# A nanobody against a DUF1801 domain-containing protein, change by change

The target is a DUF1801 domain-containing protein from *Devosia* sp.

Target sequence: MLNSSARNERFHSDEVAQNYAAWPDEIRHGALELRRLIFAVCGATEGAGKLVETLKWNVPAYLTEKPKSGTTLRVEAQPGAGTYGLFVPCQTSLIEQCRDLYADIFRYEKNRGLIFAPNETLPEPELRHFIAMALTYHLKSRAKQATVV

Starting nanobody, numbered sequentially along the chain: QVQLVESGGGLVQPGGSLRLSCAASGFTLTKYRLGWFRQDPGKEREFVAALIPYLGITAYADSVKGRFTISRDNAKNTLYLQMNNPKPEDTAVYYCARQRPYAYDWPPESFAYWGQGTQVTVSS

The two are predicted to dock like this:
């Protein structure tokens, strides 16, 4: 099976790839869409550092370097609950800001994450904006709007 | 209480223009996905245009692209549909609507709050 296309970034390590591969199909497909969005938004966001894909606490994690422009994004699955999500450190203001902007468009987990059900179309424009905010969290001129094509 | 009230419908000639308004109350419209739909008698509601919260990003049905423009005035908490170059096929009752929680696509079933509608008639 061909795992890459013009829009898909190759995995930065086999360990990350194995993490996604271990999830049930319906969860994995949504989680991989989150991954594609993280890379796409980083490439489209002026001032964002270079993405580093790694594992943090056994889950895929996305950091920015040179510069360290943003905070860490994590992609996590809860297969027993049938959900997956996009997570940020709970001490950031990102989830609070997202609630203020988007109300109940997203399902939230406390102050740490956005939760999705499998087989739902993601709210891509709002999600791209949230990812841009996370990837520029430490810049003085934070992203106000992600470019959507 | 959430309310949506459409206005501005009426008779328009082909090639003319008409602007529909949707006054929102009970919520801040910039935080929600909002849309315009239309309906002929005896048919299902058809998607026309949508506006994505905060960013102001728009989506349109292919049949209206380039002719209709969705917009909003945040100070008036009002959504608009500018209808340029209308055609007889655009004759319908037009509704504005707000999407229900956690819905992410555009079918009418994903919208929970609807206005009462305003008639647009495009004469020949």
């Amino acid at each position: 099976m061909l795992n890459s296309s013009a829009r898909n970034e190759r995995f930065h390590s086999d360990e990350v790839a194995q993490n996604y591969a271990a999830w049930p199909d319906e969860i994995r497909h949504g989680a991989l869409e989150l991954r594609r969005l993280i890379f796409a938004v980083c490439g489209a966001t002026e001032g964002a550092g270079k993405l580093v894909e790694t594992l943090k606490w056994n889950v895929p994690a996305y950091l920015t370097e040179k510069p360290k422009s943003g905070t860490t994004l994590r992609v996590e699955a809860q297969p027993g609950a049938g959900t997956y999500g996009l997570f940020v450190p709970c001490q950031t203001s990102l989830i609070e800001q997202c609630r203020d902007l988007y109300a109940d468009i997203f399902r939230y987990e406390k102050n740490r994450g956005l939760i999705f059900a499998p087989n739902e179309t993601l709210p891509e424009p709002e999600l791209r904006h949230f990812i841009a905010m996370a990837l520029t969290y430490h810049l003085k001129s934070r992203a106000k709007q992600a470019t959507v094509v | 209480q959430v309310q949506l009230v459409e206005s501005g419908g009426g008779l328009v000639q082909p090639g003319g223009s008409l602007r529909l308004s949707c006054a929102a109350s009970g919520f801040t419209l910039t935080k929600y996905r909002l849309g315009w739909f239309r309906q002929d008698p005896g048919k299902e509601r058809e998607f026309v245009a949508a506006l994505i919260p905060y960013l102001g990003i728009t989506a349109y049905a292919d049949s209206v692209k380039g002719r209709f423009t969705i917009s909003r005035d945040n100070a008036k908490n009002t959504l608009y549909l500018q209808m340029n170059n209308p055609k007889p096929e655009d004759t319908a009752v037009y509704y504005c609507a707000r999407q229900r929680p956690y819905a992410y696509d555009w079918p009418p079933e994903s919208f929970a709050y609807w206005g009462q509608g305003t008639q647009v008639t495009v004469s020949s």

Every structure and outcome below is computed, a judgement of how good the interface looks to a model; no experiment stands behind any of it.

## Y54R

Of the two, the parent (here the starting nanobody) and the Y54R mutant, the better predicted binder is the parent, by a wide margin. Tyr54 sits in CDR2, where its ring packs against the target's Leu101, Tyr102 and His129. With Arg54 the model finds no placement it can trust, so the old contacts cannot be assumed to survive. A likely reason is that arginine puts a charged, flexible chain where a flat aromatic ring had been resting on other rings and a leucine. The parent stays as it is.

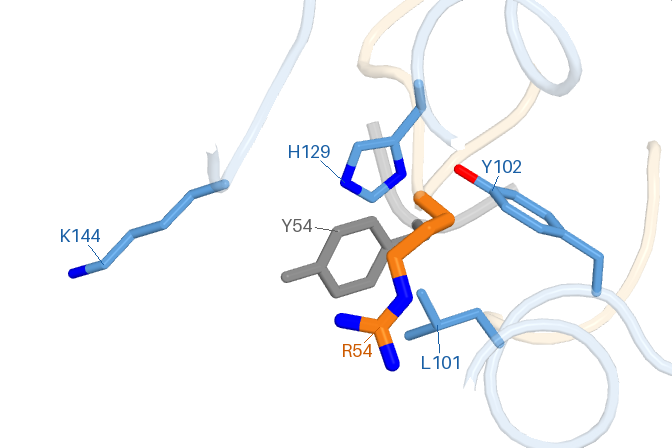
Y54R laid onto the parent's pose, with the old side chain in gray, the new one in orange and target residues Leu101, Tyr102, His129 and Lys144 in blue. Here and below, any dashes link polar atoms that lie close in one sampled model; only those that persist from model to model count as bonds in the text.

## Y54F and L55P

Binding is evaluated for Y54F together with L55P, and the pair is predicted to hurt it badly. Both residues are in CDR2. In the parent, Tyr54 covers Leu101, Tyr102 and His129 of the target, while its neighbor Leu55 packs on Pro125, His129 and Gln145. The mutant has no dependable pose. Phe54 keeps the ring and loses only the hydroxyl, whereas Pro55 is a stiffer residue that may disturb the loop. That makes proline the easier suspect, but the two changes are not separated here. The parent is again retained.

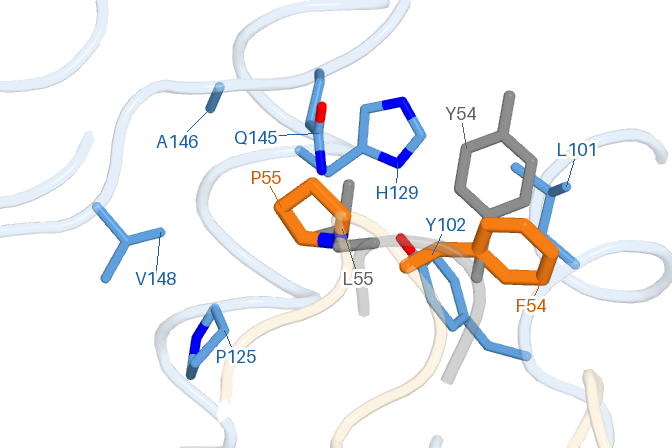
Y54F and L55P laid onto the parent's pose, with target residues Leu101, Tyr102, Pro125, His129, Gln145, Ala146 and Val148.

## L55P and Y104Q

Introduced into the binder, L55P and Y104Q give a predicted affinity that is severely compromised. Pro55 replaces the CDR2 leucine described above. Tyr104, in CDR3, does more in the parent: its side chain hydrogen-bonds to the backbone of the target's Ile105, and it packs on Ile105, Glu120, Thr121, Leu122 and Pro123. Gln104 is polar but has no ring, so it probably covers this patch less well. No reliable pose emerges, and the loss cannot be divided between the two positions. The parent does not change.

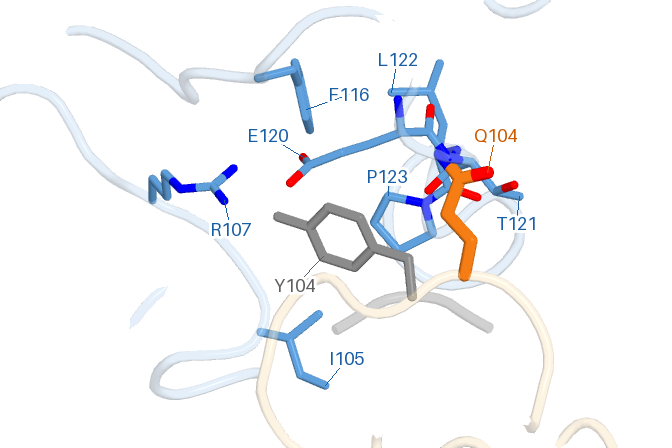
Y104Q laid onto the parent's pose, with target residues Ile105, Arg107, Phe116, Glu120, Thr121, Leu122 and Pro123.

## L55N and Y102N

L55N with Y102N, compared with the parent, is predicted to reduce affinity for the target sharply. Leu55 is the CDR2 residue on Pro125, His129 and Gln145. Tyr102, in CDR3, packs on the target's Asp104, Phe106 and Arg107, and its backbone hydrogen-bonds to the backbone of Asp104. Two small, polar asparagines replace two larger side chains, which plausibly strips away packing in both loops at once. The model no longer places the binder with confidence, and neither change can be singled out. The parent carries on.

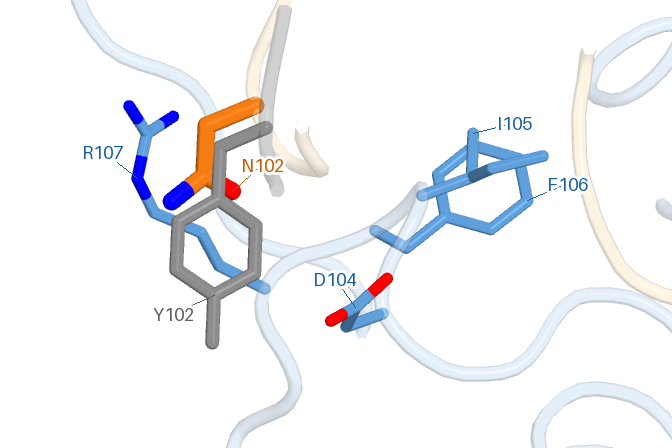
Y102N laid onto the parent's pose, with target residues Asp104, Ile105, Phe106 and Arg107.

## Y54S

Binding to the target is what is examined for the Y54S mutant, and the predicted result is a large loss relative to the parent. This change stands alone, so the loss belongs to position 54. Serine is tiny and has no ring to lay against Leu101, Tyr102 and His129, and the mutant has no credible pose. Arg54 is long and charged, Ser54 short and neutral, yet both fare poorly; what they share is the missing aromatic ring. The parent keeps Tyr54.

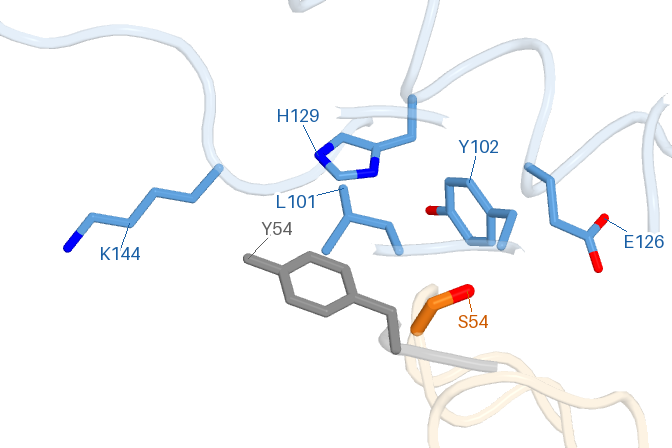
Y54S laid onto the parent's pose, with target residues Leu101, Tyr102, Glu126, His129 and Lys144.

## Y32K and Y104L

Of the two, the parent and the Y32K, Y104L mutant, the parent is predicted to be much the better binder. Tyr32, in CDR1, packs on the target's Ala103; Tyr104 is the CDR3 residue that reaches Ile105 and the stretch from Glu120 to Pro123. Leu104 is hydrophobic but cannot make the side-chain hydrogen bond to Ile105's backbone, which may be part of the cost. Lys32 changes a second site at the same time, so the blame stays shared. The mutant's pose is unreliable, and the parent remains.

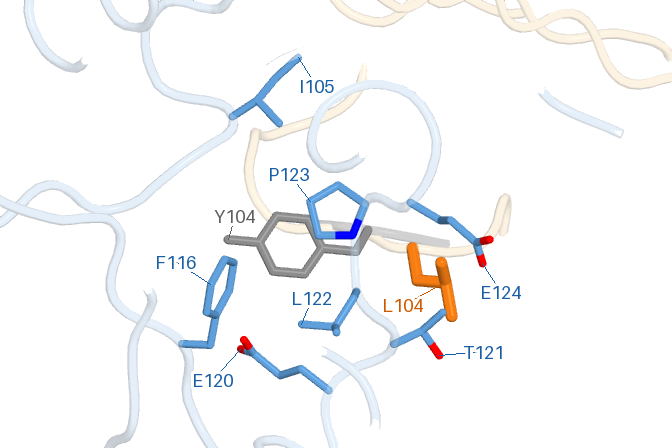
Y104L laid onto the parent's pose, with target residues Ile105, Phe116, Glu120, Thr121, Leu122, Pro123 and Glu124.

## P53G and Y102L

Binding is evaluated for P53G with Y102L, and the combination is predicted to hurt it greatly. Pro53, in CDR2, packs on the target's Tyr102, Ile105 and Glu126. Glycine has no side chain to do that, and it is also more flexible. In CDR3, Leu102 stays hydrophobic but gives up the ring that lay over Asp104, Phe106 and Arg107. Lost packing at both sites is a reasonable reading, though their shares are unknown and no trustworthy pose remains. The parent is unchanged.

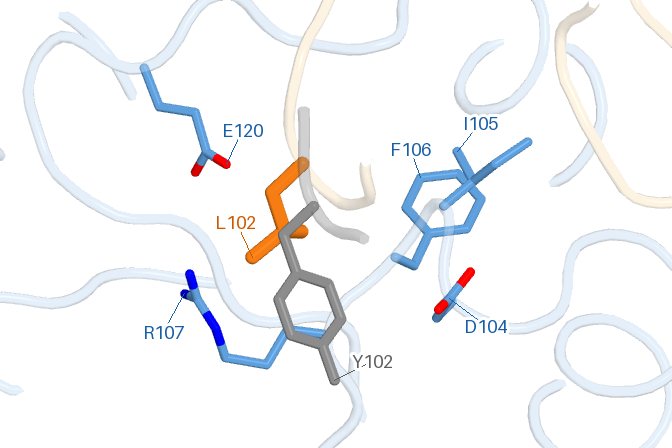
Y102L beside target residues Asp104, Ile105, Phe106, Arg107 and Glu120.

## I52F

Introduced into the binder, I52F gives a predicted affinity that is plainly improved. Ile52, in CDR2, packs on the target's Pro125 and Glu126. Phe52 keeps the contact with Pro125 but no longer makes a steady one with Glu126. The benefit therefore does not come from touching more residues. An aromatic ring often packs well against proline, which may be why the exchange pays. Phe52 is carried forward, and this mutant becomes the parent.

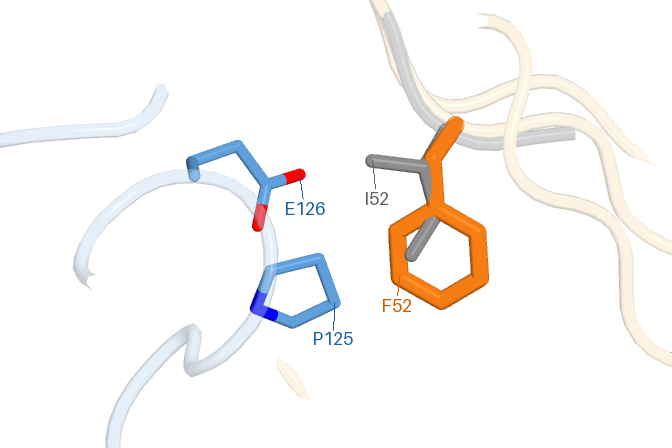
I52F beside target residues Pro125 and Glu126.

## Y102F and Y104S

Y102F with Y104S, compared with the new parent, is predicted to reduce affinity for the target severely. Both changes are in CDR3. Phe102 retains the ring of Tyr102 and drops its hydroxyl, a modest edit. Ser104 is more drastic, since it removes the large side chain that packs on Ile105, Glu120, Thr121 and Pro123 of the target. The bigger loss of surface at 104 may matter more, but this pair alone cannot show it. The mutant settles into no convincing pose, and the Phe52 parent stands.

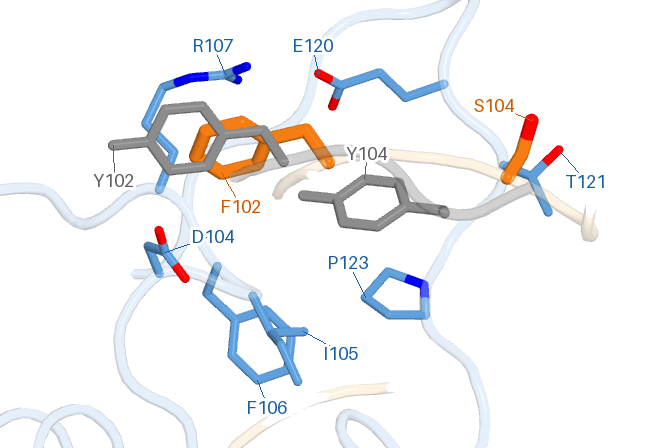
Y102F and Y104S beside target residues Asp104, Ile105, Phe106, Arg107, Glu120, Thr121 and Pro123.

## Y104S

Binding to the target is what is examined for the Y104S mutant, and the predicted result is a large loss relative to the parent. With Tyr102 intact, Ser104 is enough to cause it. Serine can still hydrogen-bond, but it is too short to fill the space of a tyrosine, which probably leaves the patch around Ile105 and Pro123 poorly covered. The pose is not dependable. Whether Phe102 did any harm in the preceding mutant remains open. The parent keeps Tyr104.

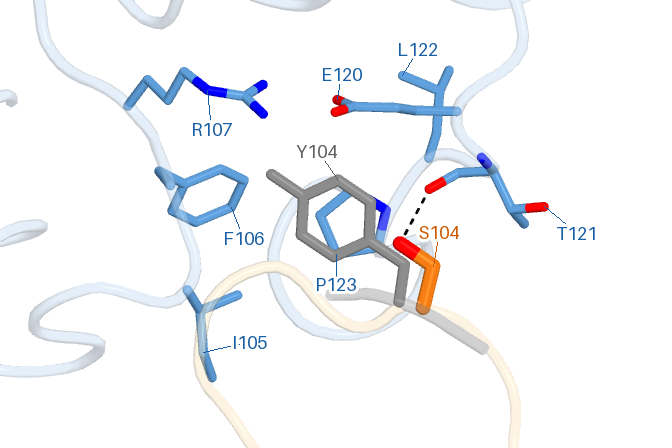
Y104S beside target residues Ile105, Phe106, Arg107, Glu120, Thr121, Leu122 and Pro123.

## Y32H

Of the two, the parent and the Y32H mutant, the better predicted binder is the parent, and the gap is large. Yet in this parent Tyr32 makes only slight contact with the target's Ala103 and Asp104. Histidine is a smaller, more polar ring, and the model cannot place the mutant confidently. So small a contact does not account for so large a drop, and the contacts offer no better explanation. Tyr32 stays in the parent.

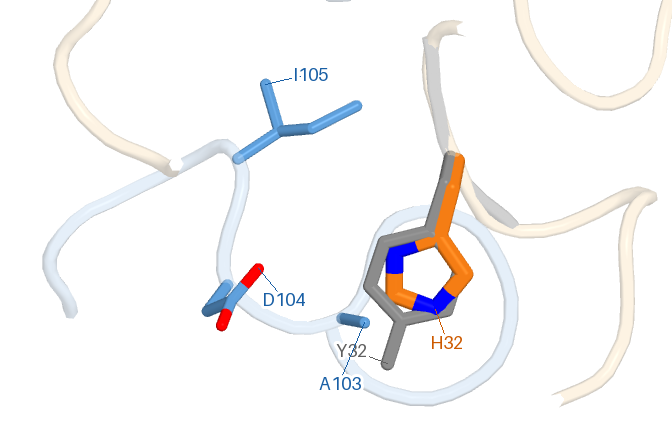
Y32H laid onto the parent's pose, with target residues Ala103, Asp104 and Ile105.

## P101H and Y102E

Binding is evaluated for P101H with Y102E, and the pair is predicted to hurt it heavily. These CDR3 neighbors both pack on the target's Asp104, and Tyr102 also covers Phe106 and Arg107. Glu102 brings a negative charge close to Asp104, where repulsion is likely, although nearby Arg107 could offset some of it. His101 changes the adjacent contact too, so the effects stay entangled. No firm pose is found, and the parent is kept.

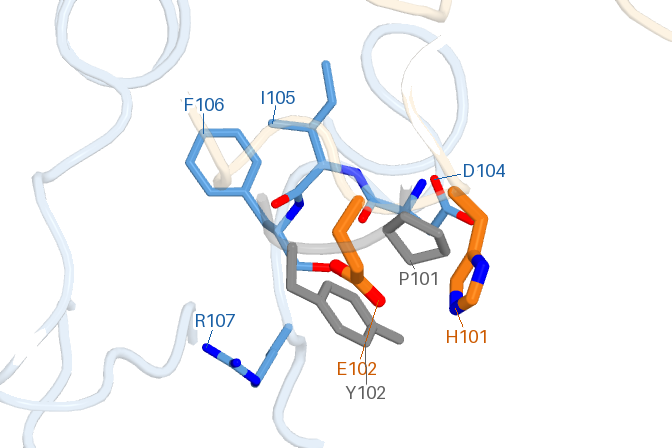
P101H and Y102E laid onto the parent's pose, with target residues Asp104, Ile105, Phe106 and Arg107.

## P53F and Y54Q

Introduced into the binder, P53F and Y54Q give a predicted affinity that is badly compromised. Phe53 puts a bulky ring in place of the compact proline that packs on the target's Tyr102, Ile105 and Glu126. Gln54 removes the ring from Leu101, Tyr102 and His129. That second loss fits the earlier results for Arg54 and Ser54, but Phe53 may contribute as well. The pose cannot be relied on, and the parent holds.

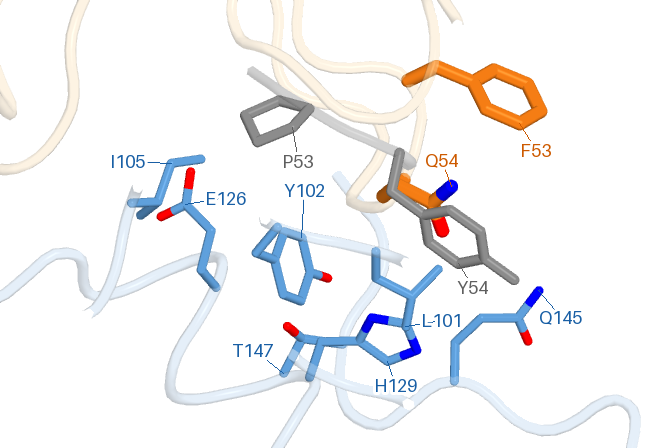
P53F and Y54Q beside target residues Leu101, Tyr102, Ile105, Glu126, His129, Gln145 and Thr147.

## Q99T and Y104S

Q99T with Y104S, compared with the parent, is predicted to enhance affinity for the target by a large margin. Ser104's side chain now hydrogen-bonds to the backbone of the target's Thr121 and packs on Pro123, replacing Tyr104's broader contacts. Elsewhere, Arg33 gains packing on Ile105 while Pro53 loses it. Residue 99, in CDR3, has no steady target contact either before or after.

Ser104 alone was a large loss in this same parent, so it needs Thr99 beside it here. Thr99 has not been tested alone, and the contacts do not show how it helps. Both changes are carried forward in the new parent.

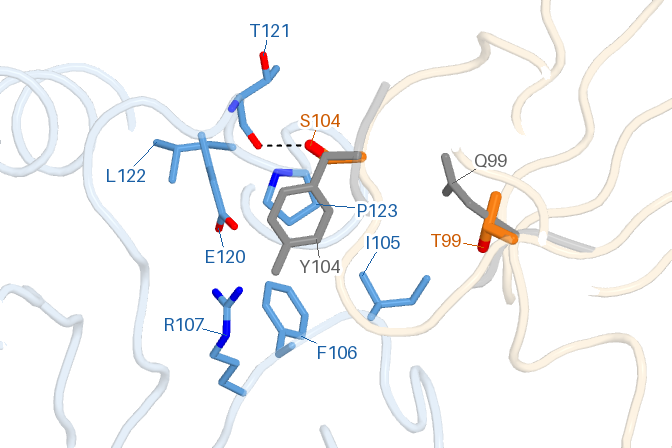
Q99T and Y104S beside target residues Ile105, Phe106, Arg107, Glu120, Thr121, Leu122 and Pro123.

## F52K

Binding to the target is what is examined for the F52K mutant, and the predicted result is a large loss relative to the parent. Phe52 packs on the target's Pro125; lysine gives up that ring for a flexible, charged chain. Acidic Glu126 is close by, but any attraction to it apparently does not make up for the lost hydrophobic packing. The mutant has no reliable pose, and the parent keeps Phe52.

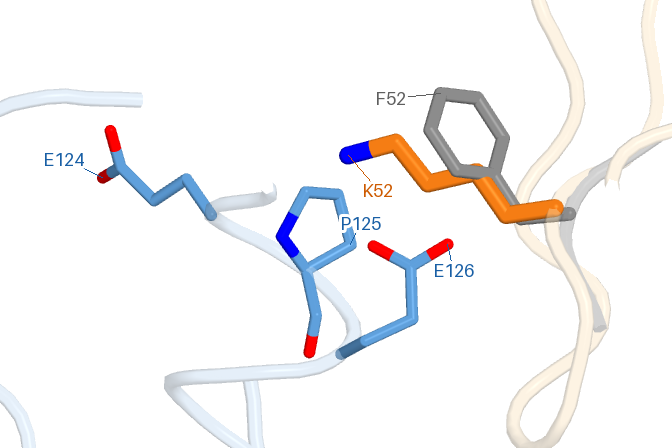
F52K laid onto the parent's pose, with target residues Glu124, Pro125 and Glu126.

## The final design

The best design is the parent carrying I52F, Q99T and Y104S, predicted to be far better than the starting nanobody. Confidence in its modelled interface is moderate.

Final sequence: QVQLVESGGGLVQPGGSLRLSCAASGFTLTKYRLGWFRQDPGKEREFVAALFPYLGITAYADSVKGRFTISRDNAKNTLYLQMNNPKPEDTAVYYCARTRPYASDWPPESFAYWGQGTQVTVSS

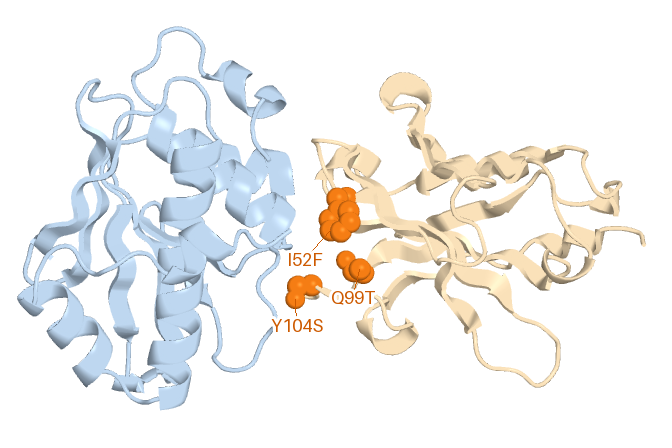
The whole final complex, with the target in pale blue, the binder in pale orange and the side chains that differ from the start as orange spheres.

## What this target wants from a binder

The predictions favor a CDR2 that packs closely on the target's helices. Position 54 wants tyrosine: arginine and serine each fail alone, and glutamine fails in company. Position 52 wants a hydrophobic side chain, with phenylalanine ahead of isoleucine and lysine far behind. Pro53 and Leu55 are best kept, though their replacements were only tried alongside other changes.

In CDR3, Tyr102 covers Asp104, Phe106 and Arg107. Every replacement there came with a second change, so keeping it is prudent rather than proven. Position 104 depends on context: tyrosine serves beside Gln99, serine beside Thr99, and serine beside Gln99 does poorly.

In CDR1, tyrosine is favored at 32, for reasons the contacts leave unclear. Lys31 and Arg33 suit the acidic Asp100 and Glu126, with which they form modelled salt bridges in the final design, but neither was varied. Above all, the predictions advise against trading the packing at 52 or 54 for charge.